# A nanobody against a helical face of a DnaA-type domain

A helical surface that mixes leucines with charged and polar side chains poses a double problem. A binder must cover the greasy parts without burying the polar groups beside them unpartnered. The target here presents such a surface: it is a Pseudonocardiales bacterium protein containing a chromosomal replication initiator DnaA C-terminal domain. All structures, and whether each change helps or harms binding, come from computation, with no measurement to confirm them.

Target sequence: MSNSSSPYAPRRRLRSSLRQIQELVADYYALGPGELLGRSRTRELSAARHLAIYLAHEITGASLRALGEAFQRDHTTVLYALRRVSADLGRDPCAVAALETLRRQLETAQQPSEENQLVQLHPMEGGS

Starting nanobody: QVKLEESGGGLVQAGRSLRLSCAASEHLDSLLKVGWFRQAPGKERESVAVIRPVIDDTSYADSVKGRFTISRDNAKKTLYLQMNSLKPEDTAVYYCAAKRPGSFRWSSWGQGTQVTVSS

Backbone model:
Amino acid sequence: MSNSSSPYAPRRRLRSSLRQIQELVADYYALGPGELLGRSRTRELSAARHLAIYLAHEITGASLRALGEAFQRDHTTVLYALRRVSADLGRDPCAVAALETLRRQLETAQQPSEENQLVQLHPMEGGS
Amino acid sequence: QVKLEESGGGLVQAGRSLRLSCAASEHLDSLLKVGWFRQAPGKERESVAVIRPVIDDTSYADSVKGRFTISRDNAKKTLYLQMNSLKPEDTAVYYCAAKRPGSFRWSSWGQGTQVTVSS
């Protein structure tokens, strides 16, 4: 039985999307090149890294293994980050605000032609 | 997108239990979040219980903590809501809903199942 999907196109777009998210989060936290992927574990840098992992999962649906490859962490560390941010979002208004700001920035960066991108979305009442 | 179909609603006496089911058209692990919402007469729709399938993380509304349990069977593509110690204020239409990666809103909804709790 052959592959269920082409490995070239989806993996390339996933890596590009994950890199875009990493750059967005690094810029938001005023981090230099490579700091998000580095080994430093200051409280602020760890929080930024955890949030970047969370946002990457939320936007792309990437597996724990794919996130680990993108963030140079094992999948157990990725899972910890996802669970940590999920918990923080339930109690920390600053984490909620940061995530909402980053989501908005990502949406804006992806919409150069706003009129043509509103064709088919219907209004849905939804959760937070 | 993903199709969701609820079942298991009905009339039940206060203090009793009821289990809702939601059949999904695709694997739950492909979804960012899946959960239960409810809308009582004259009130806004509210979140009841949500699970994030990949990390197996659950959250509950304060009004149902300790009484309701969300769970799933991945092989059957089915989400459950076990509702224990039901109260008249739990009376509502219950909806199953899903949020996909890349979406910032709950984009897939079932048609709802009525739960009525008599005193």
């Amino acid at each position: 039985m052959s592959n269920s999907s082409s490995p070239y196109a989806p993996r390339r777009r996933l890596r590009s999307s994950l890199r875009q998210i990493q750059e967005l989060v690094a810029d938001y936290y005023a981090l230099g090149p490579g700091e998000l992927l580095g080994r430093s574990r200051t409280r602020e840098l760890s929080a930024a890294r955890h949030l970047a992992i969370y946002l990457a999962h939320e936007i792309t649906g990437a597996s724990l293994r794919a996130l680990g490859e993108a963030f140079q962490r094992d999948h157990t560390t990725v899972l910890y980050a996802l669970r940590r941010v999920s918990a923080d979002l339930g109690r920390d208004p600053c984490a909620v605000a940061a995530l909402e700001t980053l989501r908005r920035q990502l949406e804006t960066a992806q919409q150069p032609s706003e009129e043509n991108q509103l064709v088919q979305l219907h209004p849905m009442e939804g959760g937070s | 997108q993903v199709k969701l179909e609820e079942s298991g609603g009905g009339l039940v006496q206060a203090g009793r239990s009821l289990r809702l089911s939601c059949a999904a058209s695709e694997h739950l692990d492909s979804l960012l979040k899946v959960g239960w919402f409810r809308q009582a007469p004259g009130k806004e729709r509210e979140s009841v219980a949500v699970i994030r399938p990949v990390i197996d993380d659950t959250s509950y509304a304060d009004s149902v903590k300790g009484r309701f349990t969300i769970s799933r069977d991945n092989a059957k593509k089915t989400l459950y809501l076990q509702m224990n110690s039901l109260k008249p204020e739990d009376t509502a239409v219950y909806y199953c809903a899903a949020k996909r990666p890349g979406s910032f809103r709950w984009s897939s909804w079932g048609q709802g199942t009525q739960v009525t709790v008599s005193s």

Residues are numbered sequentially along each chain, not by an antibody scheme. Every swap is in the binder, and each candidate is built from, and compared with, the best design so far.

In the starting model, Leu32 of the binder's CDR1 loop rests against target His57 and Glu58. In CDR2, Arg52 hydrogen-bonds to target Ser86 and Val54 meets target His57, while Ile55 covers target Leu79 and Leu82 and makes a backbone hydrogen bond to target Arg83. In CDR3, Pro101 lies against target Gly61, Gly102 bonds backbone to backbone with target Glu58 and Ile59, and Phe104 contacts target Ile59, Arg103 and Glu107.

## The CDR2 and CDR3 loops

R52L + I55H + S107N scores far below the starting design, and the model cannot place it reliably on the target. Leucine cannot make the hydrogen bond that Arg52 offers target Ser86, and histidine puts a polar ring where Ile55 meets two target leucines. Either could contribute, while binder Ser107 has no stable contact to lose.

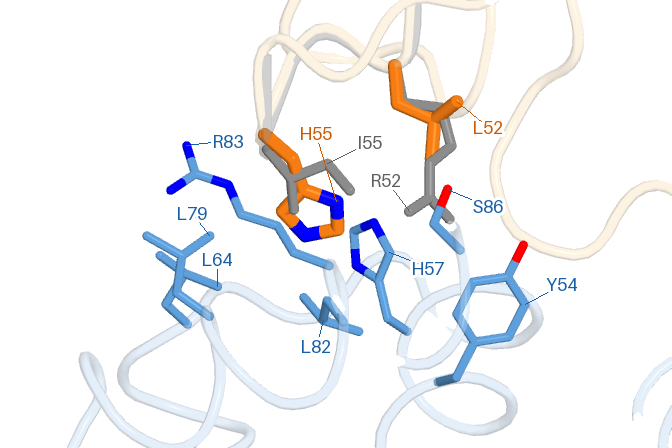
I55H and R52L laid onto the earlier pose near target Leu79, Leu82, Arg83 and Ser86, with old side chains in gray, new ones in orange and target residues in blue. The close-ups each come from a single predicted structure, whose polar contacts are dashed; a bond that most other predictions lack is treated as absent in the text.

For W106M, in CDR3, the predicted effect is negative, and no dependable pose emerges. Binder Trp106 makes no consistent contact with the target, so the contacts do not explain the result. The large ring may help support the loop.

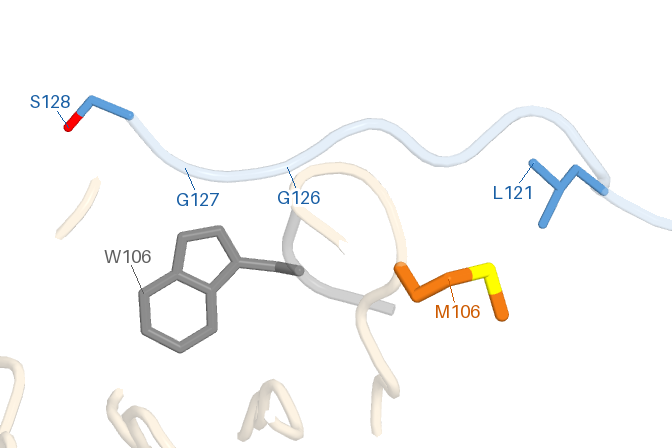
W106M laid onto the earlier pose, with target Leu121, Gly126, Gly127 and Ser128.

With R52N + F104S the modelled interaction gets stronger, and this becomes the best design so far. The pose shifts, and the short amide of Asn52 hydrogen-bonds to target His57, whereas arginine reaches Ser86. Ser104 gives up the phenylalanine's contacts with target Ile59, Arg103 and Glu107, so these appear dispensable. A neutral amide may suit a site near target Arg83 better than another positive charge, but neither swap is tested alone.

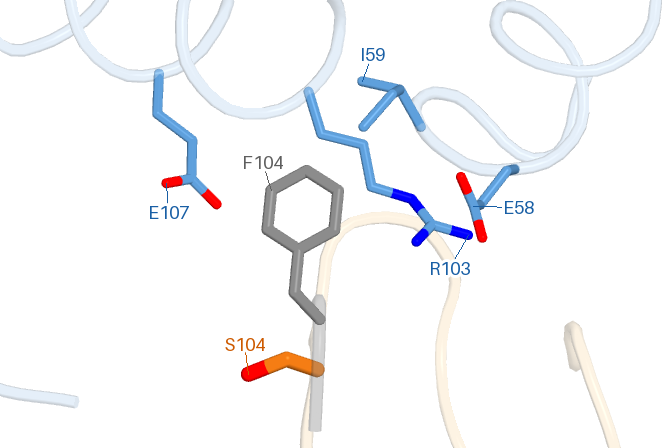
F104S with target Glu58, Ile59, Arg103 and Glu107.

I55H + D57L + G102T is far less likely to bind, by the model, and has no trustworthy placement. Histidine again replaces the aliphatic Ile55. Leucine removes a hydrogen bond that binder Asp57 now makes to target Ser86, and threonine adds a branched side chain where Gly102 approaches the target backbone. Any of these could be costly.

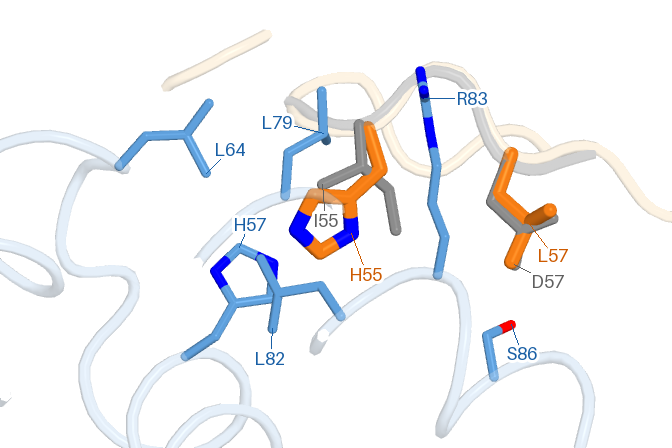
I55H and D57L laid onto the earlier pose, with target Leu79, Leu82, Arg83 and Ser86.

## From target Tyr54 across to Ser86

L32F scores above the best design so far and is carried forward. In a shifted pose, CDR1 Phe32 keeps the leucine's contacts with target His57 and Glu58 and also reaches target Tyr54. As the only swap, it takes the credit. The likely reason is that a broad, flat ring covers this partly aromatic patch more fully than leucine can.

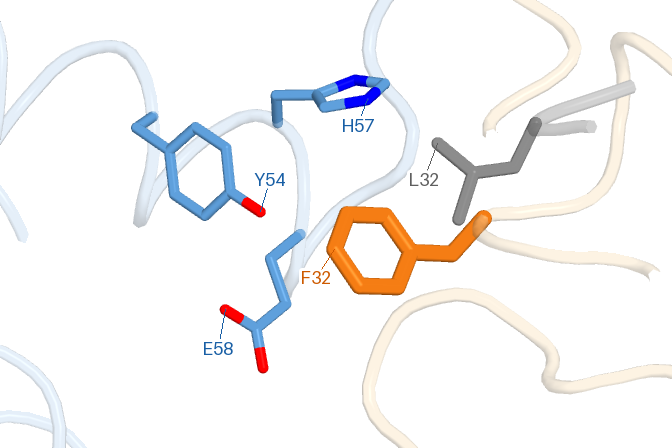
L32F with target Tyr54, His57 and Glu58.

The modelled interaction gets weaker with P101H + R105I + W106H, all in CDR3, and the binder adopts a different pose. Pro101 lies against target Thr60 and Gly61, whereas His101 also touches His57 and hydrogen-bonds to the backbone of target His57 and Glu58. Position 105 trades arginine's contact with target Met124 for glancing ones with Glu107, Val119 and Gln120, and His106 only grazes target Val119. The new hydrogen bonds bring no net gain, perhaps because the loop loses support from proline or tryptophan.

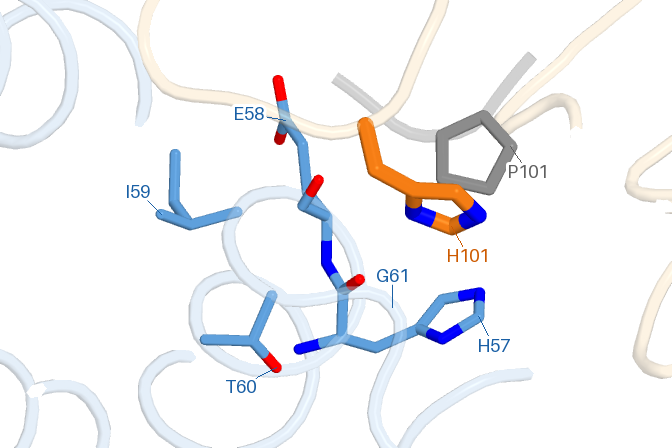
P101H with target His57, Glu58, Ile59, Thr60 and Gly61.

The predicted effect of D57T + R100P + S103A is positive, making it the new best design so far. The pose shifts, and binder Thr57 rests against target Arg83 and Ser86 in place of the aspartate's hydrogen bond to Ser86. Threonine offers a small nonpolar surface and is cheaper to bury than a carboxylate. CDR3 positions 100 and 103 lack persistent target contacts before and after, although proline and alanine could influence the loop's shape. The gain belongs to the three together.

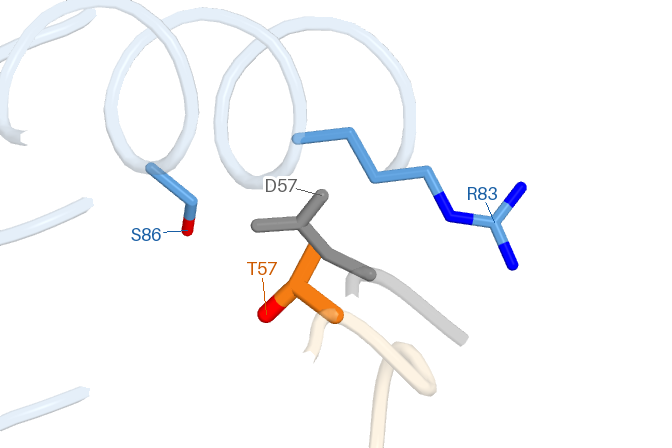
D57T with target Arg83 and Ser86.

## The CDR3 backbone and the leucine patch

D56E + G102N + S107R scores below the best design so far. In the shifted pose, Asn102 keeps the backbone bond to target Glu58 but merely leans against Ile59, losing one of glycine's two backbone partners. Binder Glu56 brushes target Arg83, binder Arg107 makes no lasting contact, and Thr57 gains a hydrogen bond to target Ser86. A side chain at 102 may disturb the backbone pairing by more than these additions repay.

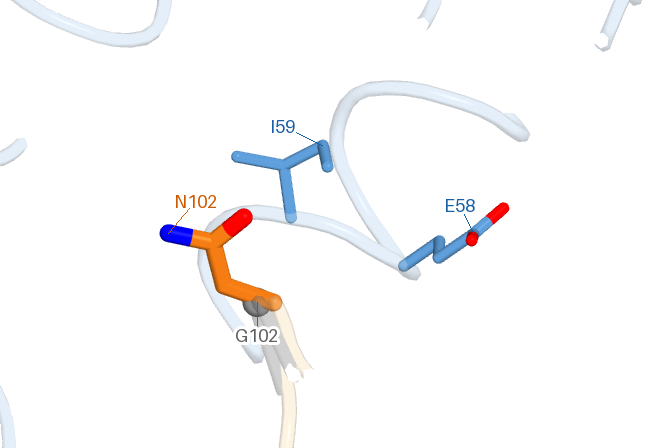
G102N with target Glu58 and Ile59.

With I55L + R105L the modelled interaction gets much weaker. Ile55 by now contacts target Leu79, Leu82 and Arg83, but leucine retains only Leu82 and the backbone bond to Arg83. As the pose shifts, binder Thr57 also loses its contacts with target Arg83 and Ser86. Position 105 has no regular target partner in either design, which points toward position 55 without isolating it. Leucine is about as hydrophobic as isoleucine but branches one carbon farther out, so shape probably matters.

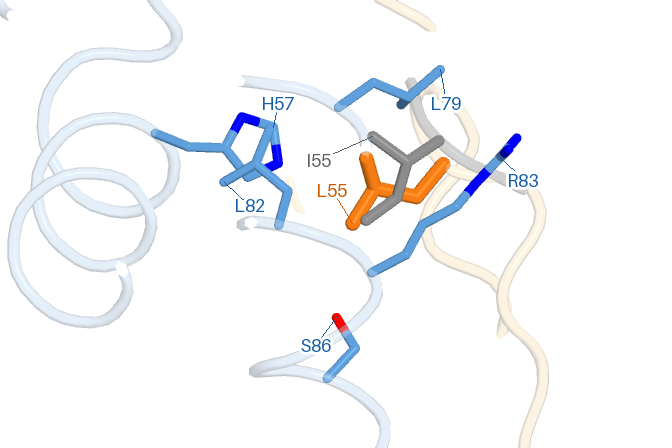
I55L with target Leu79, Leu82, Arg83 and Ser86.

I55P + G102H has a strongly negative predicted effect, and the model finds no convincing arrangement. Proline has less reach toward the target leucines, lacks a backbone NH and constrains CDR2. Histidine adds bulk where Gly102 pairs with target Glu58 and Ile59. Their separate costs are unknown.

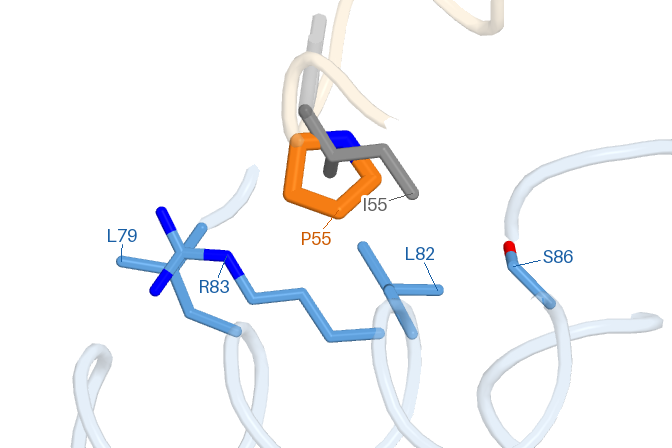
I55P with target Leu79, Leu82, Arg83 and Ser86.

By the model, V54T + P101S is less likely to bind. Binder Val54 contacts target His57 and Leu64, while threonine, similar in shape but polar, keeps only His57 in the shifted pose. Ser101 replaces proline's close fit against target Gly61 with faint contacts from His57 through Gly61. Both swaps reduce nonpolar surface, which may loosen the fit.

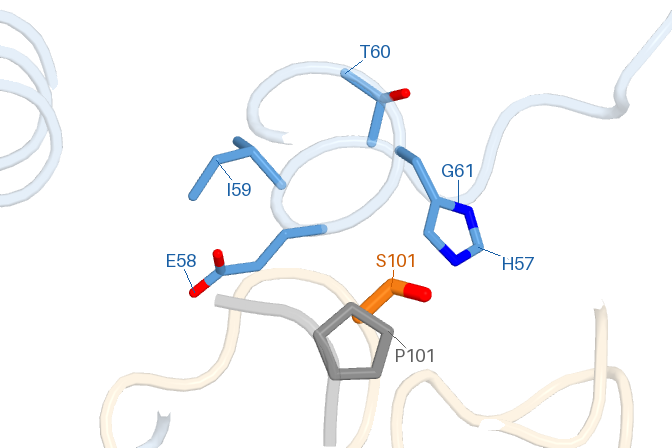
P101S with target His57, Glu58, Ile59, Thr60 and Gly61.

I55L + P101R falls far below the best design so far and yields no reliable model of the complex. It again changes the branching that faces target Leu79 and Leu82, and it sets a long, charged side chain where compact proline meets target Gly61. Both changes plausibly spoil a close fit.

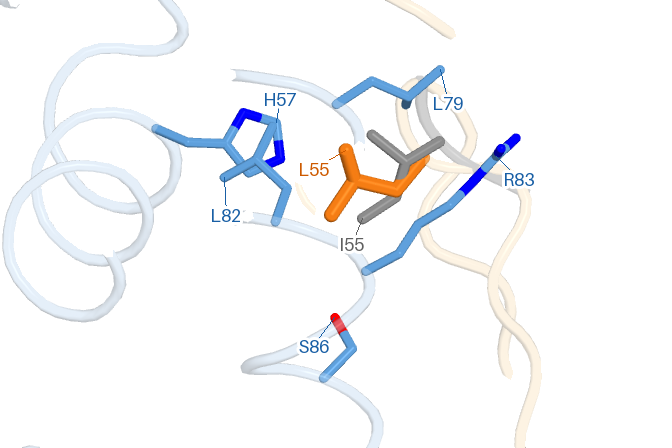
I55L laid onto the earlier pose, with target Leu79, Leu82, Arg83 and Ser86.

## Around target His57 and Glu58

For F32Y + G102K the predicted effect is strongly negative, with the binder's placement left uncertain. Tyrosine adds a hydroxyl to the ring lying against target Tyr54, His57 and Glu58, and lysine may crowd the backbone pairing with Glu58 and Ile59. Every other candidate that replaces Gly102 also scores lower, so this result says little about tyrosine itself.

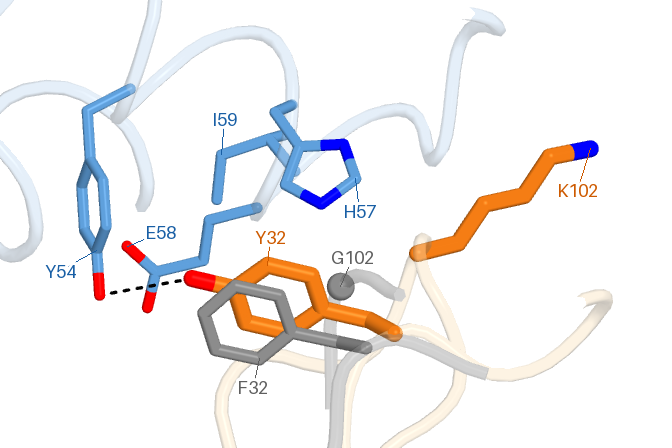
F32Y and G102K with target Tyr54, His57, Glu58 and Ile59.

N52K + T57D + G102S makes the modelled interaction much weaker and shifts the pose. Lys52 bonds to target Ser86, as the original arginine does, giving up the asparagine's bond to His57. Binder Asp57 also bonds to Ser86, replacing threonine's contacts with Arg83 and Ser86. Ser102 keeps the backbone bond to target Glu58 but not to Ile59, suggesting that even a small side chain interferes here.

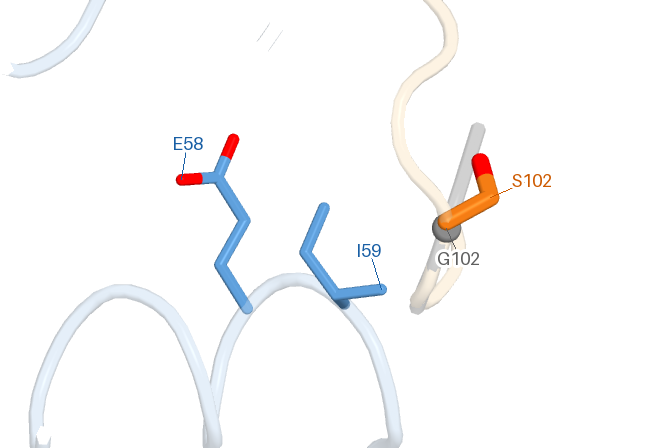
G102S with target Glu58 and Ile59.

N52Y + I55L is much less likely to bind, according to the model. Bulky Tyr52 loses the hydrogen bond to target His57 and only skims Tyr54. Leu55 again keeps just target Leu82 and the backbone bond to Arg83. In the shifted pose, binder Thr57 loses its contact with target Ser86, and a new salt bridge from binder Lys99 to target Glu58 evidently does not make up the difference.

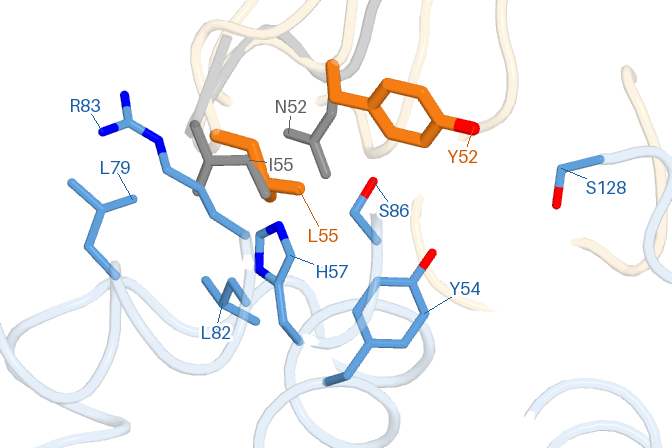
I55L and N52Y with target Tyr54, His57, Leu79, Leu82 and Arg83.

## What the target wants from a binder

The best design overall carries L32F + R52N + D57T + R100P + S103A + F104S. It scores far above the starting nanobody, and its interface is predicted with confidence.

Final sequence: QVKLEESGGGLVQAGRSLRLSCAASEHLDSLFKVGWFRQAPGKERESVAVINPVIDTTSYADSVKGRFTISRDNAKKTLYLQMNSLKPEDTAVYYCAAKPPGASRWSSWGQGTQVTVSS

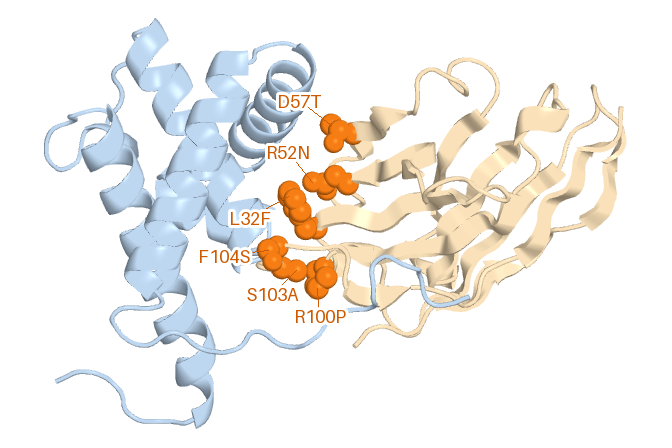
The whole final complex, with the target pale blue, the binder pale orange and side chains that differ from the start as orange spheres.

The predictions favor phenylalanine at binder position 32, covering target Tyr54, His57 and Glu58. In CDR2 they favor a short amide at 52 to bond with target His57, valine at 54 against His57 and Leu64, isoleucine at 55 against Leu79, Leu82 and Arg83, and a small neutral threonine at 57 beside Arg83 and Ser86. In CDR3 they favor proline at 101 against target Gly61 and glycine at 102, pairing with the backbone of Glu58 and Ile59.

The predictions argue against any side chain at 102, against replacing Ile55 even with leucine, against polar residues at 54 or 101, and against long or bulky ones at 52. Trp106 also seems worth keeping despite its lack of stable target contact. Only L32F and W106M are tested singly, so the other preferences are inferred from combined swaps. Across them, close fit and intact backbone pairing appear to count for more than added hydrogen bonds or salt bridges.